Researcher: The target is an ADF-H domain-containing protein from Pancrustacea.

Target sequence: MSHNVKVCDIGDDVKEALKKFRFRKSETNAALILKVDREKQLIRIEDLIEDVSLDDLRETHLPSHQPRFVVYCYRMEHADGRVSFPMCFIFITPRDSQMELQIMYAGTKLALQKEADLTRVYEVRELDELTEEWLQEKLSK

Starting minibinder sequence: SEEEDEGETEEEKAQAKKDGEILMRFMRRLYKIIMENLDKSGYSEEEIRAVKSYYNQMEYYYKQAYYKRLWRTFGKLFPYIFKFFRAFDAR

The predicted pose of the binder on its target:
């Protein structure tokens, strides 16, 4: 794969939002939701949500049958009382999503992942897998 | 559309044409990307021939306005394209 291969374009507004989100002052959970515009073959910002739990994100802000990219800042309390704010790049790609969309997201993931410049990269094949327990397990590794 | 287009409204026919145009524009860009990166694709020669054959079928069906066949052929091409991008693997 060429390092510049991407199916959908990534606009300057998305690049700026990723940079701003990565360097935000972390106090609460937060989510940046990115969506493919099918007709324009373009990644756009769907939403930026402050102070959102992973459960609320899954239940009220994400579709069950379409892919999405999410950058999630997780406020994590450790057993010793420490609080940290791991930043996660999450690719959600439900198996029953339209095939055209699955390919558009899959073919843009690597380029977008590099633009986000994040090391915690996770994927789920069903929205129901996106739980706080799942994320805590991923972060423990 | 092909001869089995019974029961479609004019709105459904217009939507099928629009969806076919979007798919084909996407597929032309995708095909170019795949052909330019064959050396990194992991495809066997047999797989390369299948991808080229299915893509050529898509161009033909699109030009004939055979949208049902266009989508069926895309469905056959999907596993190859999915393998190319490896949606579930770190790259």
């Amino acid at each position: 794969m060429s390092h510049n291969v991407k199916v959908c374009d990534i606009g300057d507004d998305v690049k700026e939002a990723l940079k701003k989100f990565r360097f935000r002052k972390s106090e609460t959970n937060a989510a940046l939701i990115l969506k493919v515009d099918r007709e324009k073959q373009l990644i756009r910002i769907e939403d930026l949500i402050e102070d959102v739990s992973l459960d609320d994100l899954r239940e009220t802000h994400l579709p069950s049958h379409q892919p999405r990219f999410v950058v999630y800042c997780y406020r994590m309390e450790h057993a010793d009382g420490r609080v940290s704010f791991p930043m996660c790049f999450i690719f959600i790609t439900p198996r029953d999503s339209q095939m055209e969309l699955q390919i558009m997201y899959a073919g843009t993931k690597l380029a977008l992942q590099k633009e986000a410049d994040l090391t915690r990269v996770y994927e789920v094949r069903e929205l129901d897998e996106l739980t706080e327990e799942w994320l805590q397990e991923k972060l423990s590794k | 559309s092909e001869e089995e287009d019974e029961g479609e409204t004019e709105e459904e026919k217009a939507q099928a044409k629009k969806d076919g145009e979007i798919l084909m524009r996407f597929m032309r860009r995708l095909y170019k990307i795949i052909m330019e990166n064959l050396d990194k694709s992991g495809y066997s020669e047999e797989e390369i021939r299948a991808v080229k054959s299915y893509y050529n079928q898509m161009e033909y069906y699109y030009k004939q306005a055979y949208y049902k066949r266009l989508w069926r052929t895309f469905g056959k091409l999907f596993p190859y394209i999915f393998k190319f991008f490896r949606a579930f693997d770190a790259r």

Modeller: Every structure and binding outcome here is predicted, and none is measured.

Researcher: What does p.Lys18His + p.Lys40Glu do to the binder?

Modeller: Computed binding stays about level, so the start remains the parent sequence. In helix 1, Lys18 forms a salt bridge with target Glu39, and histidine substitutes a hydrogen bond, apparently an even trade. Position 40, in the same helix, goes from having no steady partner to grazing target Ser2.

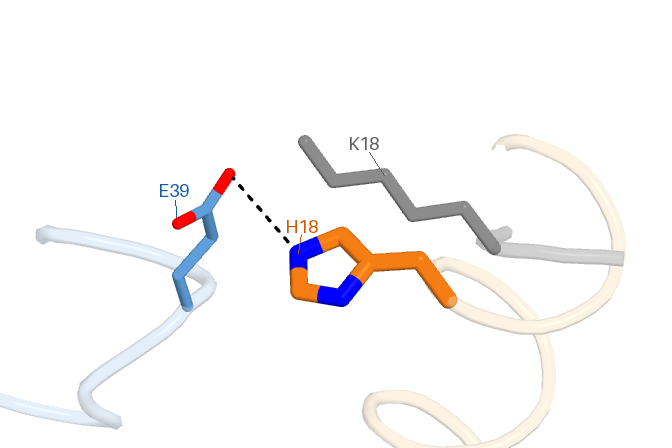
The p.Lys18His replacement beside target Glu39, with the old side chain gray, the new one orange and the target blue. Throughout, dashed lines are the polar contacts of just the one model drawn; the description keeps to bonds found in a majority of the models.

Researcher: And p.Arg29Leu + p.Phe88Tyr?

Modeller: That pair is predicted to weaken binding. Arg29 in helix 1 hydrogen-bonds to the backbone of target Val7 and pairs with Asp9, whereas leucine only rests against Val7. In helix 3, Tyr88 gains a hydrogen bond to the target's His3 backbone and packing with Val5 and Leu110. Losing arginine's polar contacts may outweigh those gains.

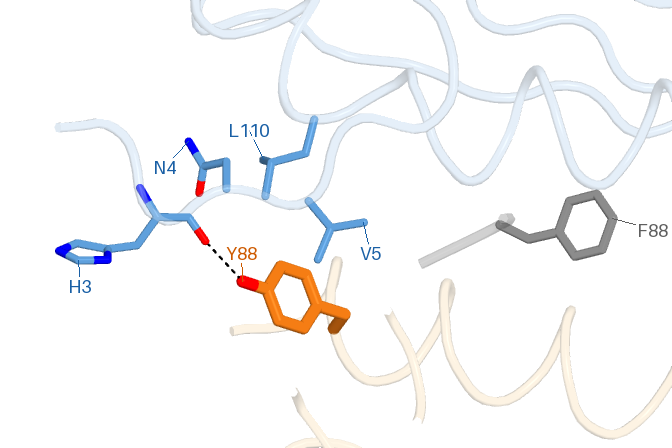
The p.Phe88Tyr replacement near target His3, Val5 and Leu110, with the old binder laid onto the new pose.

Researcher: How does p.Phe82Trp fare?

Modeller: Computed binding goes up sharply, and this variant becomes the parent sequence. Phe82 in helix 3 only skims target Gln102 and Arg125, while tryptophan lies against both and reaches Ala106. Its larger ring probably covers surface that phenylalanine leaves open.

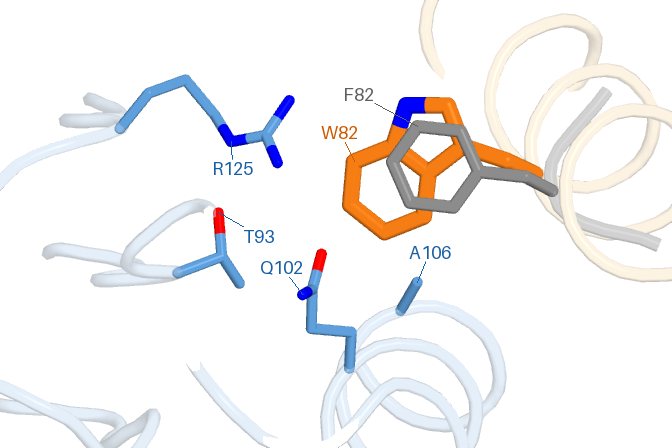
The p.Phe82Trp replacement among target Thr93, Gln102, Ala106 and Arg125.

Researcher: What about p.Arg25Val?

Modeller: This variant is predicted to bind more weakly. Arg25 reaches from helix 1 to hydrogen-bond with the backbone of target Glu39. Valine's short, nonpolar side chain cannot do that and merely brushes target Gln41, which likely explains the drop.

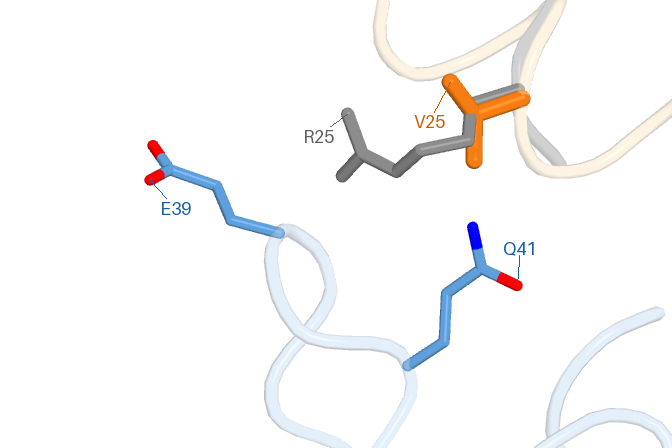
The p.Arg25Val replacement with target Glu39 and Gln41.

Researcher: What happens with p.Gly75Asn + p.Arg86Glu?

Modeller: Predicted binding hardly moves, and neither helix 3 replacement is kept. Asn75 settles against target Met99, which glycine scarcely reaches, while Glu86 gives up arginine's salt bridge to target Glu123. The effects may cancel, or both may be small.

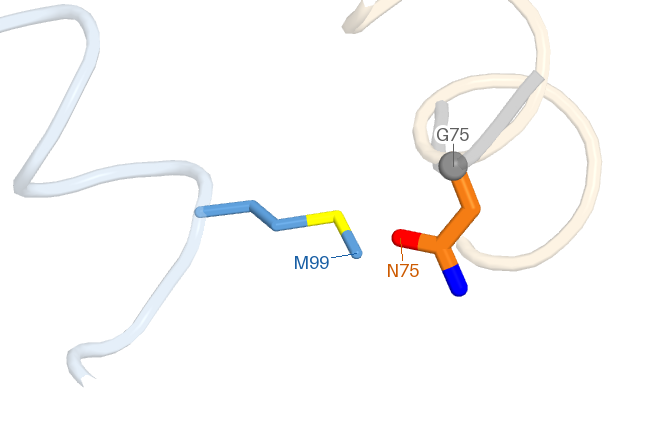
The p.Gly75Asn replacement next to target Met99.

Researcher: And p.Lys18His by itself?

Modeller: Computed binding is essentially unchanged, so lysine stays. In this parent sequence Lys18 only grazes target Glu39. Histidine makes a hydrogen bond there without evident benefit, suggesting that this contact contributes little.

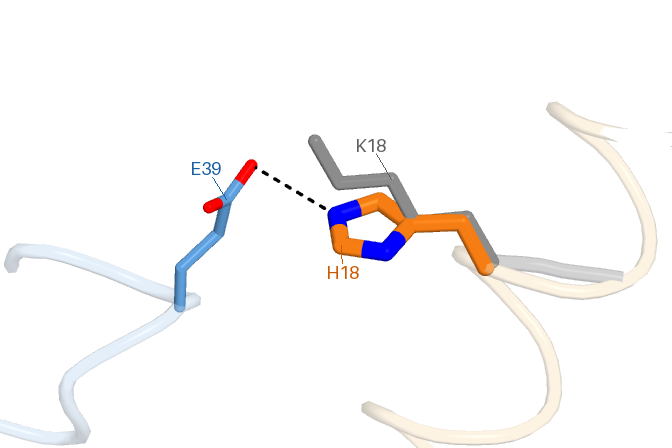
The p.Lys18His replacement facing target Glu39.

Researcher: What comes of p.Arg29Glu + p.Phe78Leu?

Modeller: Computed binding goes down steeply. The variant cannot be placed reliably on the target, so its contacts are unknown. In the parent sequence, Arg29 bonds to the target's Lys6 and Val7 backbone and pairs with Asp9, while Phe78 in helix 3 covers target Met99, Gln102 and Ile103. Glutamate would plausibly repel Asp9, though the smaller leucine may share the blame.

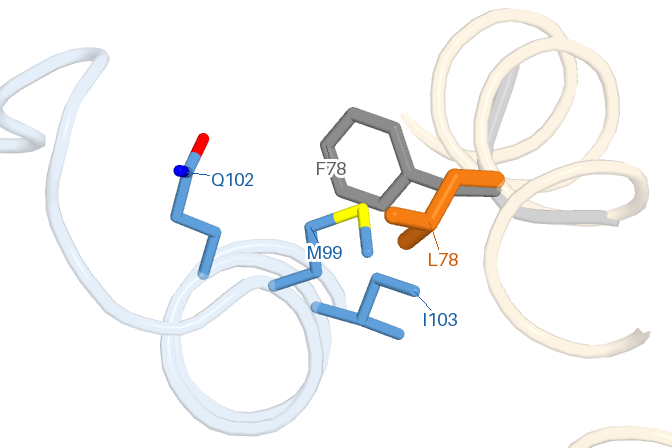
The p.Phe78Leu replacement near target Met99, Gln102 and Ile103, with the variant laid onto the earlier design's pose.

Researcher: How about p.Ile22Glu + p.Phe26Met?

Modeller: These helix 1 replacements are predicted to weaken binding greatly. Ile22 lies against target Arg38 and Glu39, whereas Glu22 puts a negative charge near target Glu100. Met26 keeps phenylalanine's contacts with target Glu100, Ile103 and Met104 but loses Val7 and Gln41. The salt bridges from binder Asp19 to target Arg38 and binder Arg29 to target Asp9 also vanish, so repulsion may be unsettling the helix's fit.

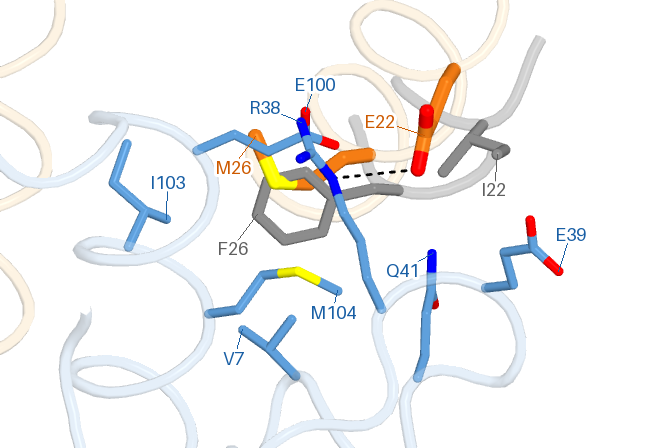
The p.Ile22Glu + p.Phe26Met replacements among target Val7, Arg38, Glu39, Gln41, Glu100, Ile103 and Met104.

Researcher: And p.Arg25Met + p.Phe85Ser?

Modeller: That variant is predicted to bind much more weakly. Phe85 in helix 3 spans a nonpolar target patch of Val5, Val7, Ile103, Ala106 and Gly107, of which small, polar serine retains only Ala106. Met25 also loses the hydrogen bond to the target's Glu39 backbone. Both losses probably matter.

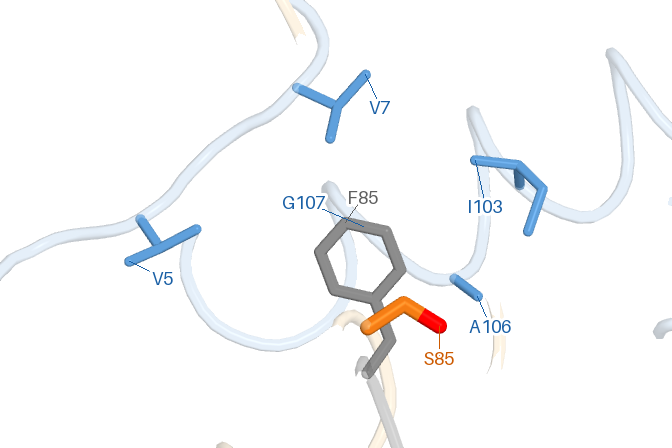
The p.Phe85Ser replacement with target Val5, Val7, Ile103, Ala106 and Gly107.

Researcher: What does p.Leu23Ile + p.Asn37Phe do?

Modeller: Computed binding goes down a long way. In helix 1, Ile23 meets target Glu100 as leucine does, and Phe37 turns a faint touch on target Val5 into packing with Met1 and Val5. Nearby contacts shift, with binder Ile33 leaving target Val7, but they do not explain so large a fall.

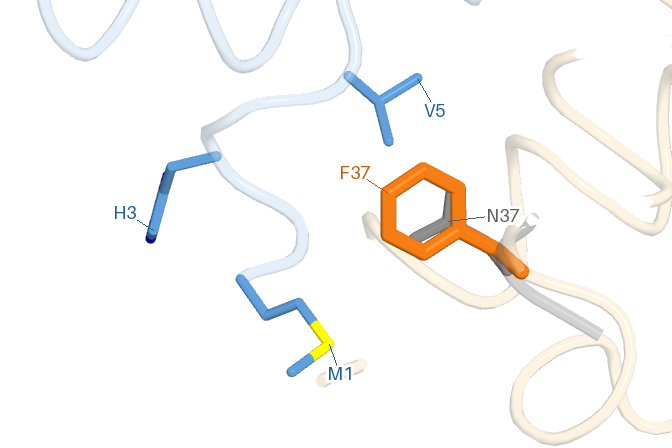
The p.Asn37Phe replacement beside target Met1, His3 and Val5.

Researcher: What about p.Phe88Met + p.Arg91Gln?

Modeller: The pair is predicted to strengthen binding, and both join the parent sequence. Met88 keeps phenylalanine's contact with target Val5 but drops Leu110. Position 91, in the binder's terminal loop, has no steady partner before or after. Binder Trp82 takes over target Ile103 from binder Phe74, but that also occurs in variants with no predicted gain, so the contacts leave the cause unclear.

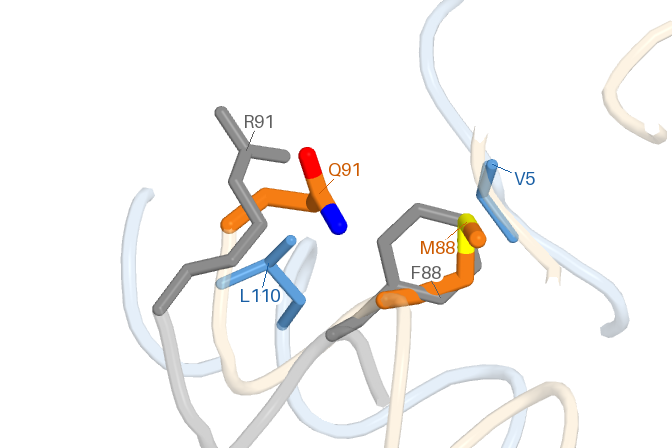
The p.Phe88Met + p.Arg91Gln replacements with target Val5 and Leu110.

Researcher: How does p.Arg25Leu + p.Phe74Trp compare?

Modeller: Computed binding goes down. Trp74 in helix 3 touches target Met99 and Glu100 just as phenylalanine does, so its bulk brings no new partner. Leu25 loses the bond to the target's Glu39 backbone, as valine and methionine do, making it the likelier cause.

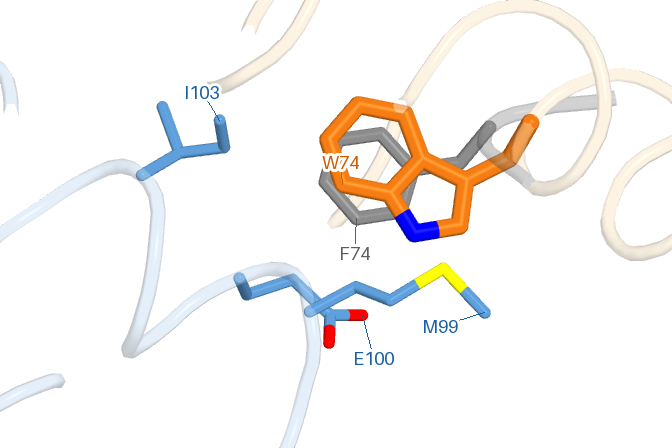
The p.Phe74Trp replacement near target Met99, Glu100 and Ile103.

Researcher: And p.Lys40Pro + p.Phe78Val?

Modeller: Predicted binding holds about steady, and the parent sequence stands. Pro40 meets target His3, where lysine only grazes Ser2. Val78 loses target Gln102 but keeps Met99 and Ile103. Binder Phe74 and Trp82 pick up target Ile103 and Met99 respectively, perhaps compensating for the missing ring.

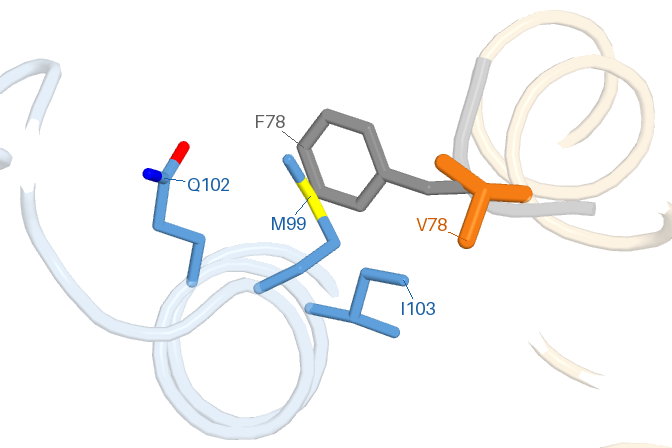
The p.Phe78Val replacement with target Met99, Gln102 and Ile103.

Researcher: What happens with p.Glu36Pro + p.Trp82Arg?

Modeller: This variant is predicted to bind more weakly. Trp82 covers target Gln102, Ile103, Ala106 and Arg125, while arginine finds no lasting contact, and its charge seems ill suited to Arg125. Neither residue at position 36 holds the target, but proline could also distort helix 1.

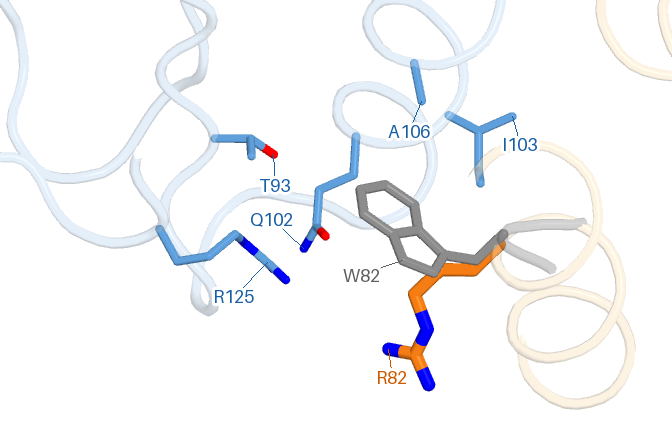
The p.Trp82Arg replacement among target Thr93, Gln102, Ile103, Ala106 and Arg125.

Researcher: How about p.Phe26Leu + p.Phe74Leu?

Modeller: It is predicted to bind more tightly, and both leucines enter the parent sequence. Leu26 keeps the target's nonpolar Val7, Ile103 and Met104 while releasing Gln41 and Glu100. Leu74 keeps target Met99 and also leaves Glu100. Binder Arg25 and the Ile22 backbone now hydrogen-bond to target Gln41, and binder Leu30 reaches target Val7. Smaller side chains may let helix 1 seat better, though neither replacement can be credited alone.

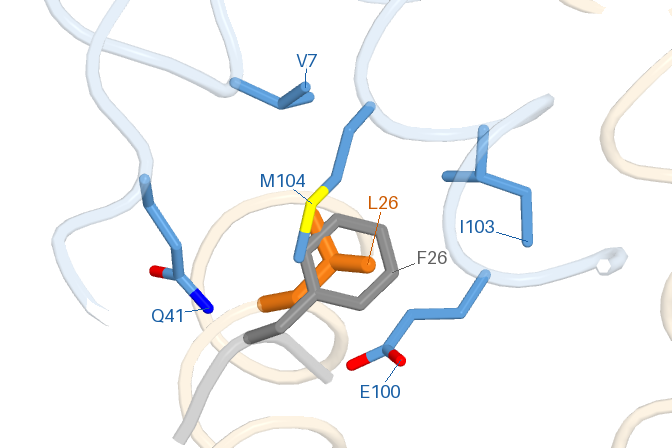
The p.Phe26Leu replacement with target Val7, Gln41, Glu100, Ile103 and Met104.

Researcher: What does p.Leu23His + p.Phe78Tyr give?

Modeller: Computed binding goes down. Both retain the old packing and add a hydrogen bond, His23 to target Glu100 and Tyr78 to target Gln102. However, binder Ile22 loses its bond to target Gln41, and binder Leu26 leaves target Val7. The new bonds may not repay those losses and the cost of stripping water from polar groups.

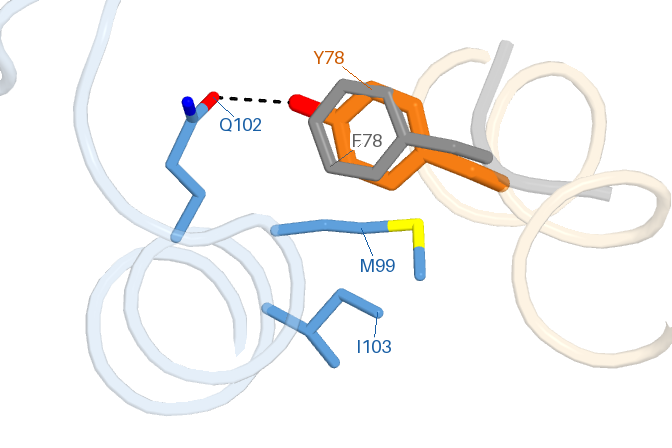
The p.Phe78Tyr replacement beside target Met99, Gln102 and Ile103.

Researcher: And p.Leu23Arg + p.Phe85Ser?

Modeller: Together they are predicted to weaken binding. Arg23 adds a salt bridge to leucine's packing with target Glu100, but sits near the positive target Arg38. Ser85 gives up target Val5, Ile103 and Gly107 and scarcely reaches Ala106, while binder Leu26 and Leu30 both lose target Val7. The lost nonpolar contact probably outweighs the new charge pair.

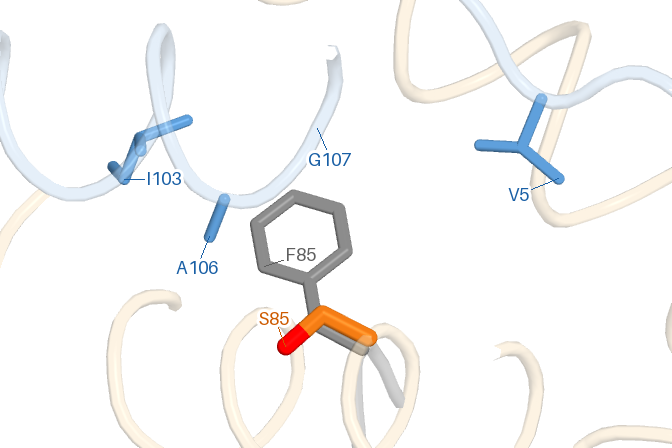
The p.Phe85Ser replacement near target Val5, Ile103, Ala106 and Gly107.

Researcher: What about p.Ala50Leu?

Modeller: There is no appreciable change in computed binding, so alanine stays. Position 50 lies in helix 2, and neither side chain makes steady contact with the target.

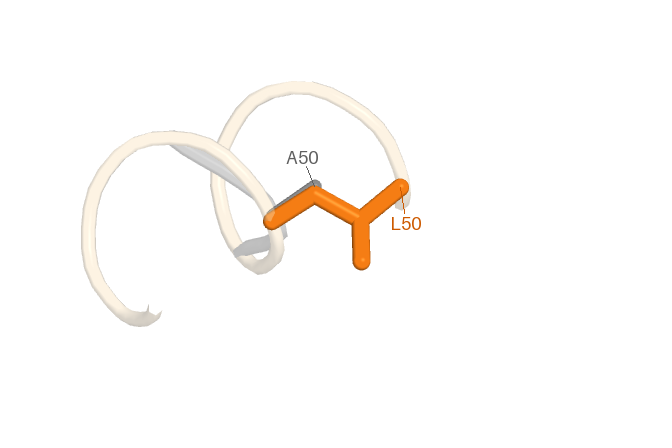
The p.Ala50Leu replacement, with no target residue close enough to draw.

Researcher: Which design ranks highest overall?

Modeller: The one carrying p.Phe26Leu + p.Phe74Leu + p.Phe82Trp + p.Phe88Met + p.Arg91Gln. It is predicted to bind far more tightly than the start, with a confidently modelled interface.

Its sequence: SEEEDEGETEEEKAQAKKDGEILMRLMRRLYKIIMENLDKSGYSEEEIRAVKSYYNQMEYYYKQAYYKRLWRTLGKLFPYIWKFFRAMDAQ

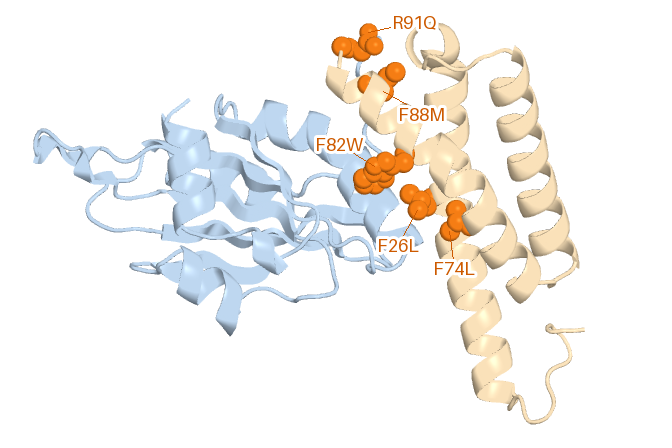
The whole final complex, with the target pale blue, the binder pale orange and side chains that differ from the start as orange spheres.

Researcher: What does this target want from a binder?

Modeller: The predictions favor a nonpolar face on binder helices 1 and 3, covering target Val5, Val7 and the helix from Met99 to Gly107. Tryptophan at binder position 82 has the clearest support, and phenylalanine appears important at 85. Leucines at 26 and 74 are favored as a pair, as are Met88 and Gln91. Position 78 seems to suit a nonpolar residue, though not necessarily a ring.

Around that face, the predictions favor keeping binder Arg25 for the target's Glu39 backbone and Gln41 and, on evidence from paired replacements, binder Arg29 for target Asp9, along with binder Ile22 and Leu23. They argue against nonpolar residues at 25 and, less directly, against negative charge at 22 or 29, arginine at 82 and serine at 85. An added hydrogen bond or salt bridge is not expected to help when existing contacts are lost along with it.